Researcher: The target is a metallopeptidase family protein from Microbacteriaceae, possibly just one domain of it: MNTRRDLFEATVRASADYLVDLWPHELASLTIDVLPMPDQPEQVEGVARWRVVPSRMRVVLFRIPIERMSRLHRDDDWHRRLMVESCVFRAVGELIGKDPWELAPDRFRHG
The starting minibinder is: SEKEVKKLRKEILKMLEEILSGFPVSPNIFFILMDIKREAHENKNNEEKLKKLLKLLERVRRYLEKLKKEEEEEEEEEQ

Modelled complex:
């Protein structure tokens, strides 16, 4: 049992549910899959963190590249949840053409 | 080209510095900025990716400018 992997998947689900509640018509067909790594690694530079497939309303998140983003100074549950949530918002935003702060405004206001 | 990617990387780093020195940023925005910095390094020779990162960074700055303007209007109303 890996609580870090469980936290990742739970955060993806919660973030996706949050967005679908805000955008029920735009995201009605949203599918989010989680894979460990991309099938084909980048030839020159870093590995992709996600891929969007607009024709199928699909996001594929790559867990290991996203977890490597935890090079922030603090590596606790709160920062890991924030990191995963940020990736979901960015990937779904890319899918439907919205910036993350347009997609989830209450999550981007300071204070 | 090598010349274009160098220009793009320099512009990205310059704008990151300007944003971080000029605006208060929420944790969510700070994370996006740090990820842009990391992605620019990891994709240092990928012109297409660097162009996308610069455009995202410009949109972040525009959003932060909007928030700053809203805060200034709120402060004026309190006076």
């Amino acid at each position: 049992m890996n609580t870090r992997r469980d936290l990742f998947e739970a955060t993806v689900r919660a973030s996706a549910d949050y967005l679908v509640d805000l955008w029920p018509h735009e995201l009605a067909s949203l599918t989010i899959d989680v894979l460990p790594m991309p099938d084909q690694p980048e030839q020159v530079e870093g590995v992709a963190r996600w891929r969007v497939v607009p024709s199928r309303m699909r996001v594929v998140l790559f867990r290991i590249p996203i977890e490597r983003m935890s090079r922030l100074h603090r590596d606790d549950d709160w920062h890991r949840r924030l990191m995963v949530e940020s990736c979901v918002f960015r990937a779904v935003g890319e899918l439907i053409g919205k910036d993350p702060w347009e997609l989830a405004p209450d999550r981007f206001r300071h204070g | 080209s090598e010349k274009e990617v160098k220009k793009l990387r320099k512009e990205i780093l310059k704008m990151l510095e300007e944003i971080l020195s000029g605006f208060p940023v929420s944790p969510n925005i700070f994370f996006i900025l740090m990820d842009i910095k990391r992605e620019a390094h990891e994709n240092k020779n990928n012109e297409e990716k660097l162009k996308k990162l610069l455009k995202l960074l410009e949109r972040v700055r525009r959003y932060l400018e909007k928030l700053k303007k809203e805060e200034e209007e709120e402060e004026e109303e309190e006076q």

Modeller: Every structure and outcome here is computed, so the rankings reflect predictions and no measured affinity.

Researcher: What happens with R38→Q and E71→M in the binder?

Modeller: Predicted affinity stays about level. R38 sits in the binder's second helix, close to the like charge of target R49, whereas Q38 rests against target M69 and L72. Binder D35 gains a hydrogen bond to target S86 but loses its salt bridge to R49, so the changes may offset each other. Position 71 has no stable contact with either side chain. The starting sequence remains the working design.

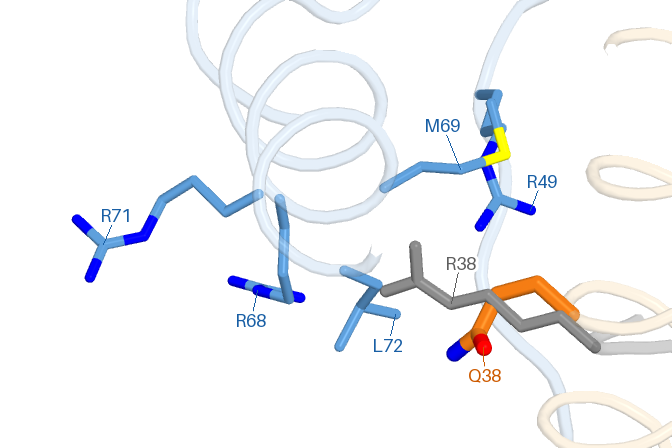
R38→Q near target R49, M69 and L72, with the old side chain gray, the new one orange and target residues blue. Throughout, dashed lines are the polar contacts of just the one model drawn; the discussion ignores those that don't recur across predictions.

Researcher: What about Y63→V, in the third helix?

Modeller: That design ranks worse. Y63 lies against target W101 and F108 and hydrogen-bonds to the F108 backbone. Valine keeps only the W101 contact. A short, branched side chain may fill this aromatic patch poorly, and new contacts elsewhere evidently don't compensate. Y63 stays.

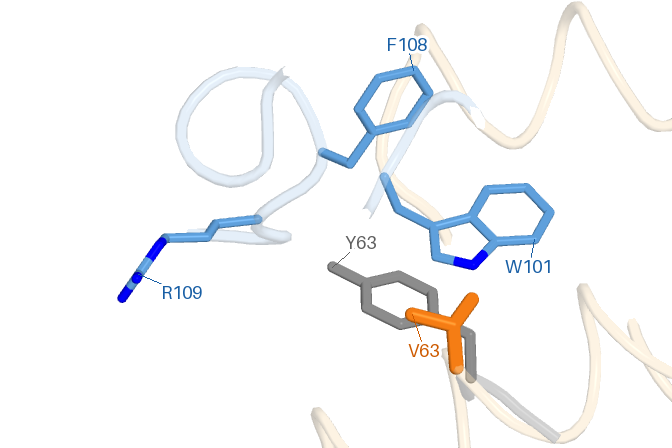
Y63→V with target W101, F108 and R109.

Researcher: And R59→Y, on the same helix?

Modeller: Predicted affinity falls sharply. R59 forms a salt bridge with target D99 and leans on W101. The tyrosine variant has no reliable placement on the target, so there are no new contacts to read. Losing the positive charge opposite D99 is a plausible cause, and the swap is dropped.

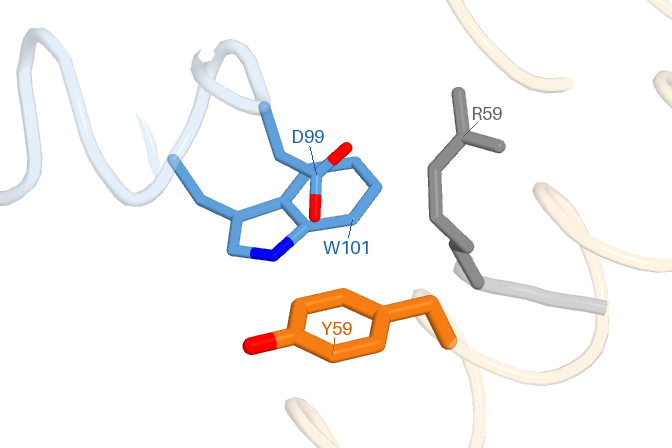
R59→Y with target D99 and W101.

Researcher: How do N45→S and V60→A fare together?

Modeller: They give a predicted gain. In a binder loop, N45 only grazes target E45, while S45 makes a hydrogen bond to it involving the backbone. In the third helix, A60 touches target W101 as valine does. Binder L56 now reaches that ring too, while R59 loses contact with it, so the smaller alanine may let the helix settle differently. Neither swap can be credited alone, and both enter the working design.

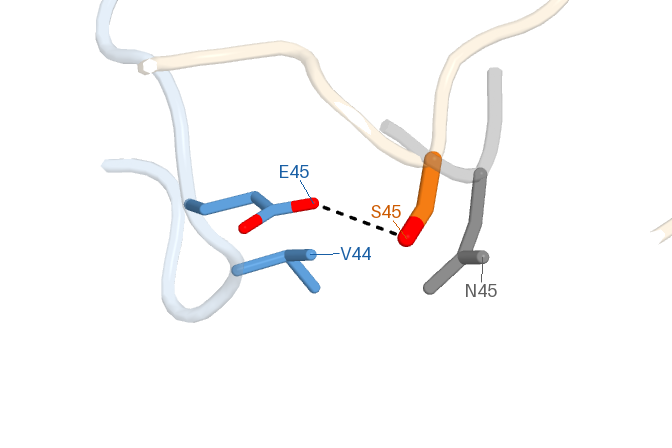
N45→S with target V44 and E45.

Researcher: What do I29→L and R38→E do in the second helix?

Modeller: Predicted affinity rises. L29 keeps isoleucine's contacts with target W101 and F108, and binder S26 now nestles against F108. R38 touches target L72 in the working design, while E38 only brushes target R49. Leucine may fit the rings better, or an acid may be more welcome near R49, but the pair doesn't separate those ideas. Both are carried forward.

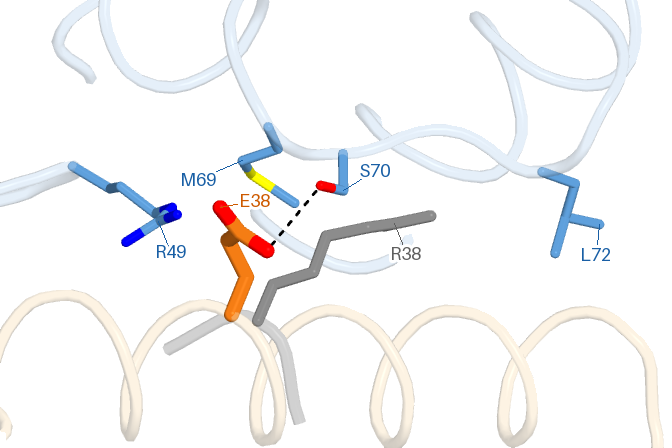
R38→E with target R49, M69, S70 and L72.

Researcher: Suppose L56→E, in the third helix?

Modeller: The ranking hardly moves. L56 makes a hydrophobic contact with target W101, and glutamate trades it for a salt bridge with target R90. The two interactions seem to be of similar value here. The working design keeps leucine.

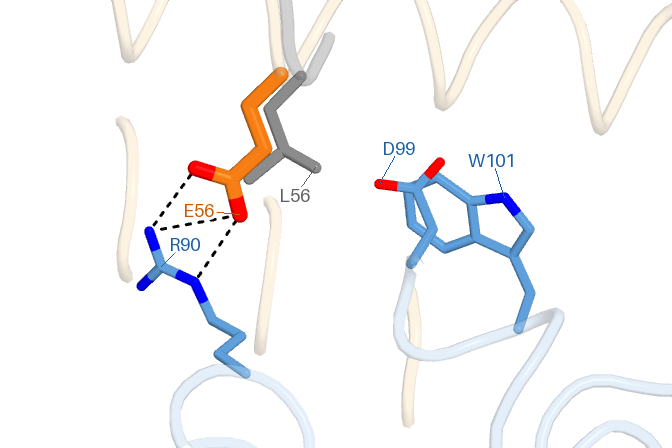
L56→E with target R90, D99 and W101.

Researcher: What about N28→P with E39→Q?

Modeller: There is no clear predicted gain or loss. N28, early in the second helix, hydrogen-bonds to target E85 and touches F108. Proline, which often suits a helix's first turn, gives up that bond but contacts target L82 and F108. Further along, E39's salt bridge with target R90 gives way to Q39 lying against target R49. Those polar links appear replaceable in this combination, but neither swap is kept.

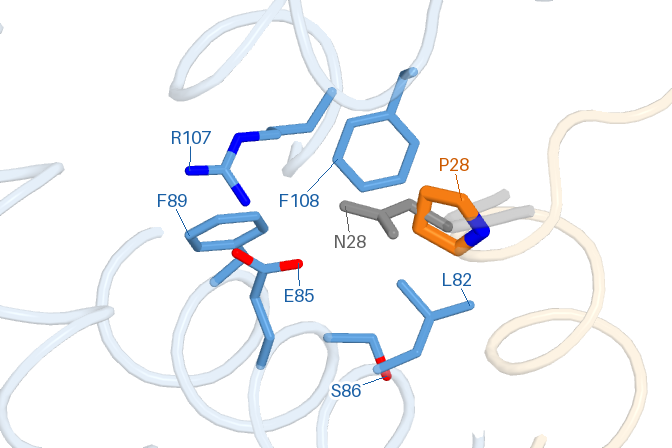
N28→P with target L82, E85, S86, F89, R107 and F108.

Researcher: How does Y63→F compare?

Modeller: It ranks about the same. Phenylalanine retains the contacts with target W101 and F108, but has no hydroxyl to bond to the F108 backbone. That suggests the hydrogen bond adds little. The working design is unchanged.

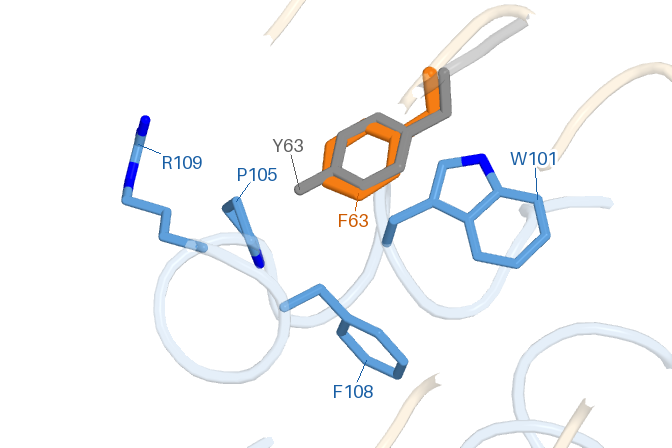
Y63→F with target W101, P105, F108 and R109.

Researcher: And I36→L with E39→T, both in the second helix?

Modeller: The predicted loss is large. I36 has only a glancing contact with target R90, and E39 forms a salt bridge with it. With the swaps, the model cannot dock the binder with confidence. The Q39 design does without that bridge, so its loss alone is an unlikely explanation. Threonine's weak helix preference or leucine's different shape could be responsible. Both are discarded.

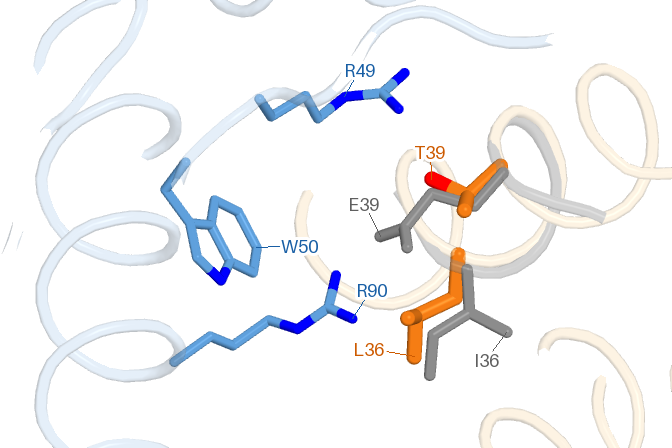
E39→T and I36→L, laid onto the earlier design's pose, with target R49, W50 and R90.

Researcher: What if L56→E comes with E17→K?

Modeller: Predicted affinity is essentially unchanged. Position 17, in the first helix, has no lasting contact with the target at either charge. E56 again exchanges leucine's contact with target W101 for a salt bridge to target R90. Binder E39 also picks up a bridge to target R49, without any clear benefit. Neither swap is adopted.

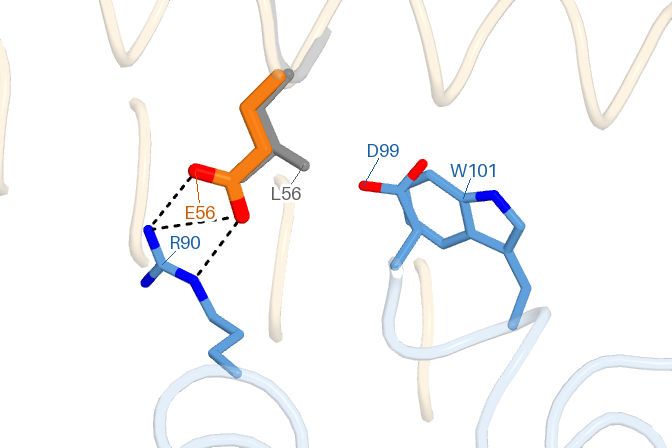
L56→E with target R90, D99 and W101.

Researcher: What comes of F31→Y and E70→L?

Modeller: The design holds level in the ranking. F31, in the second helix, sits against target H79, L82 and M83. Tyrosine keeps these and extends to target H73, so the patch seems to accept either ring. Binder position 70 stays clear of the target in both forms. The working design stands.

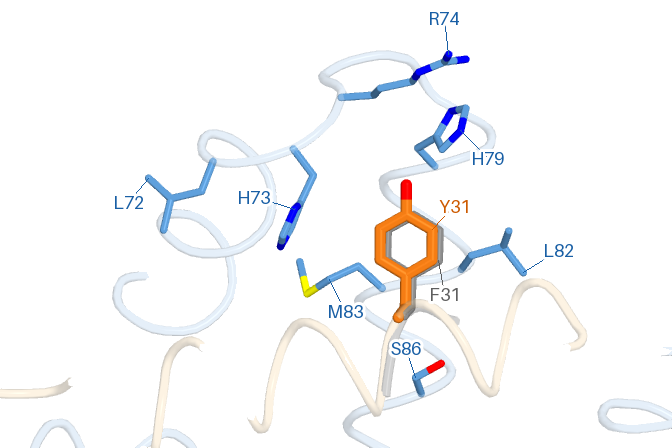
F31→Y with target L72, H73, R74, H79, L82, M83 and S86.

Researcher: How about A60→D with E70→Y, in the third helix?

Modeller: It ranks far worse. A60 lies against target W101, while E70 has no regular partner, and the variant yields no trustworthy bound arrangement. I suspect the aspartate, since burying a charge against tryptophan is costly and position 70 tolerates leucine. The tyrosine can't be ruled out, though. Neither is retained.

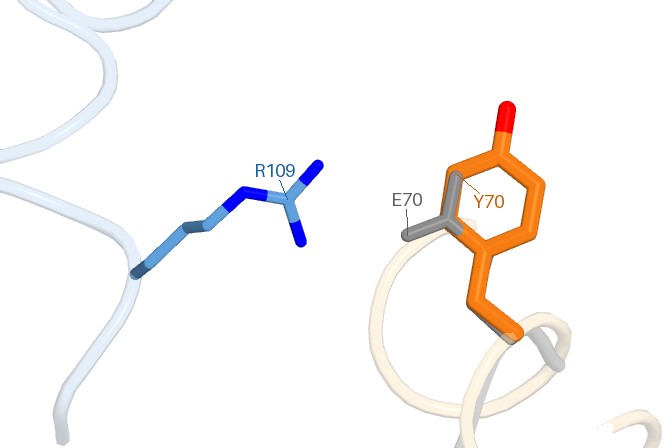
E70→Y, laid onto the earlier design's pose, with target R109.

Researcher: And P27→Y together with R59→I?

Modeller: Predicted affinity drops steeply. At the start of the second helix, Y27 touches target W78 just as proline does. I59 contacts target W101 instead of forming arginine's salt bridge with D99, and binder L56 loses its hold on W101. This fits the idea that D99 needs a positive partner, although replacing the proline may also contribute. The pair is set aside.

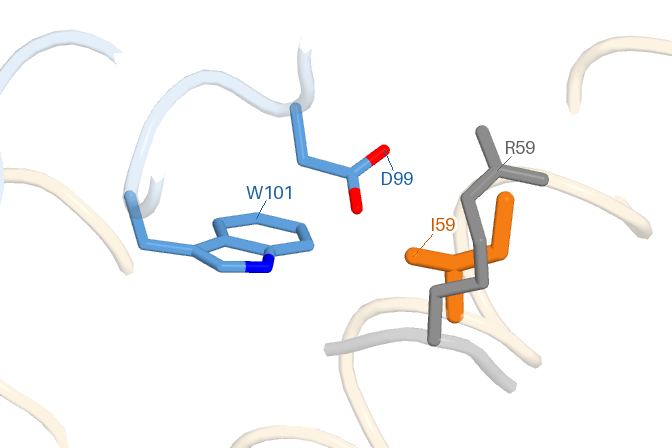
R59→I with target D99 and W101.

Researcher: What does D35→Q do, midway along the second helix?

Modeller: It ranks better. D35 forms salt bridges with target R49 and R90 and touches M69. Glutamine gives up the bridges, but hydrogen-bonds to R90 and lies against both M69 and M83. Binder E38 also gains contact with target M69, and binder E42 with target V47. A longer, neutral side chain probably suits the methionines while still offering the arginine a polar tip. This lone swap earns the predicted gain and joins the working design.

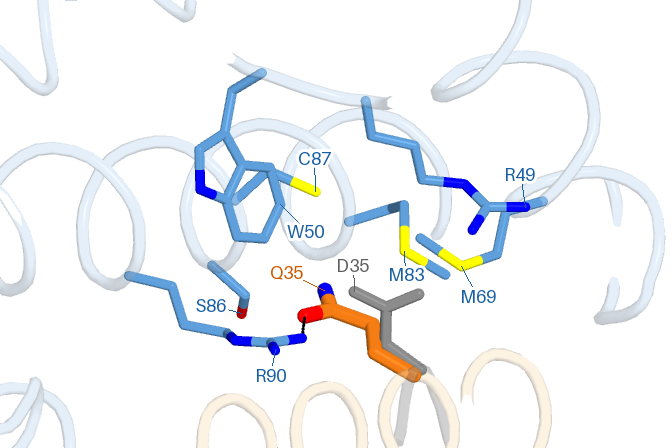
D35→Q with target R49, W50, M69, M83, S86, C87 and R90.

Researcher: What about Y63→L with E71→D?

Modeller: The predicted affinity is much the same. L63 keeps tyrosine's contact with target W101 but loses F108, and binder S26 and N28 lose hydrogen bonds to the target backbone. E71 just skims target H110, and D71 has no consistent contact. Valine at 63 also loses F108 yet ranks worse, so the contacts don't explain the difference. Leucine's extra bulk may help, though the surrounding sequence differs too. Y63 and E71 remain.

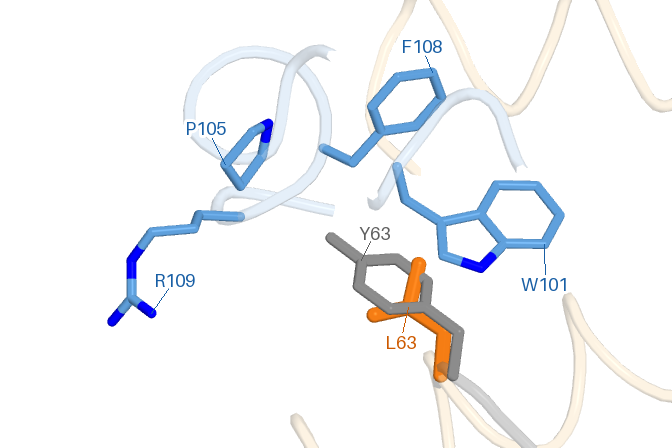
Y63→L with target W101, P105, F108 and R109.

Researcher: How do E42→P and R59→Q turn out?

Modeller: They bring a predicted loss. E42, in the second helix, touches target V47 and forms a salt bridge with target R49. Proline does neither and may distort the helix. Q59 still contacts target D99 but cannot form a salt bridge. Either swap could account for the loss, and binder E39's new bridge to R49 doesn't rescue the design. Both are left out.

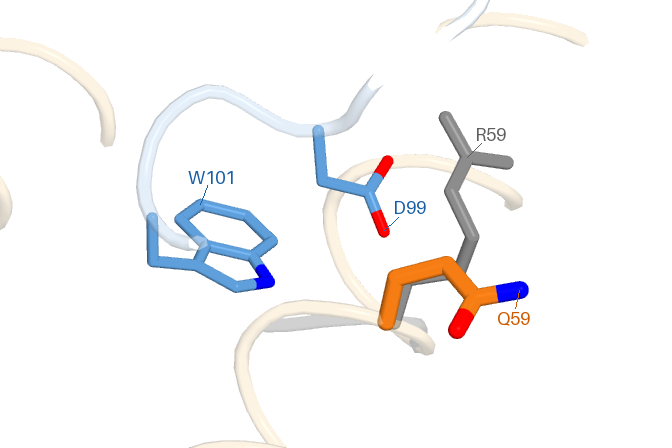
R59→Q with target D99 and W101.

Researcher: Which design is best overall?

Modeller: The one carrying I29→L, D35→Q, R38→E, N45→S and V60→A. It ranks far better than the start and has a confidently predicted interface. Its sequence is: SEKEVKKLRKEILKMLEEILSGFPVSPNLFFILMQIKEEAHENKSNEEKLKKLLKLLERARRYLEKLKKEEEEEEEEEQ

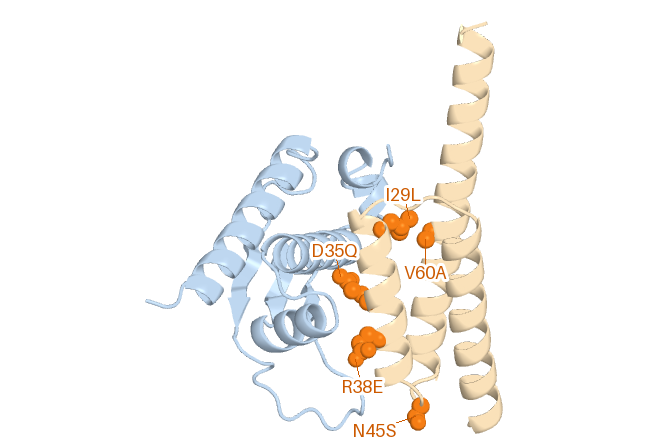
The whole final complex, with the target pale blue, the binder pale orange and side chains that differ from the start as orange spheres.

Researcher: So what does this target want from a binder?

Modeller: The predictions favor hydrophobic cover for target W101 and F108, supplied by binder L29, I32, L56, A60 and Y63. Position 63 accepts phenylalanine and, in one pairing, leucine, while 56 can trade its contact for a salt bridge. Either phenylalanine or tyrosine at binder 31 suits target H79, L82 and M83.

Among polar positions, they favor arginine at binder 59, opposite target D99, since every design replacing it ranks worse. At binder 35 they prefer neutral glutamine to aspartate, between the target's methionines and R90. Binder E39 and E42 pair with target R90 and R49, though the bridge from 39 appears dispensable.

The predictions argue against losing R59 or shrinking 63 to valine. They also suggest avoiding aspartate at 60, proline at 42, and leucine at 36 with threonine at 39, although the evidence for these comes only from paired swaps.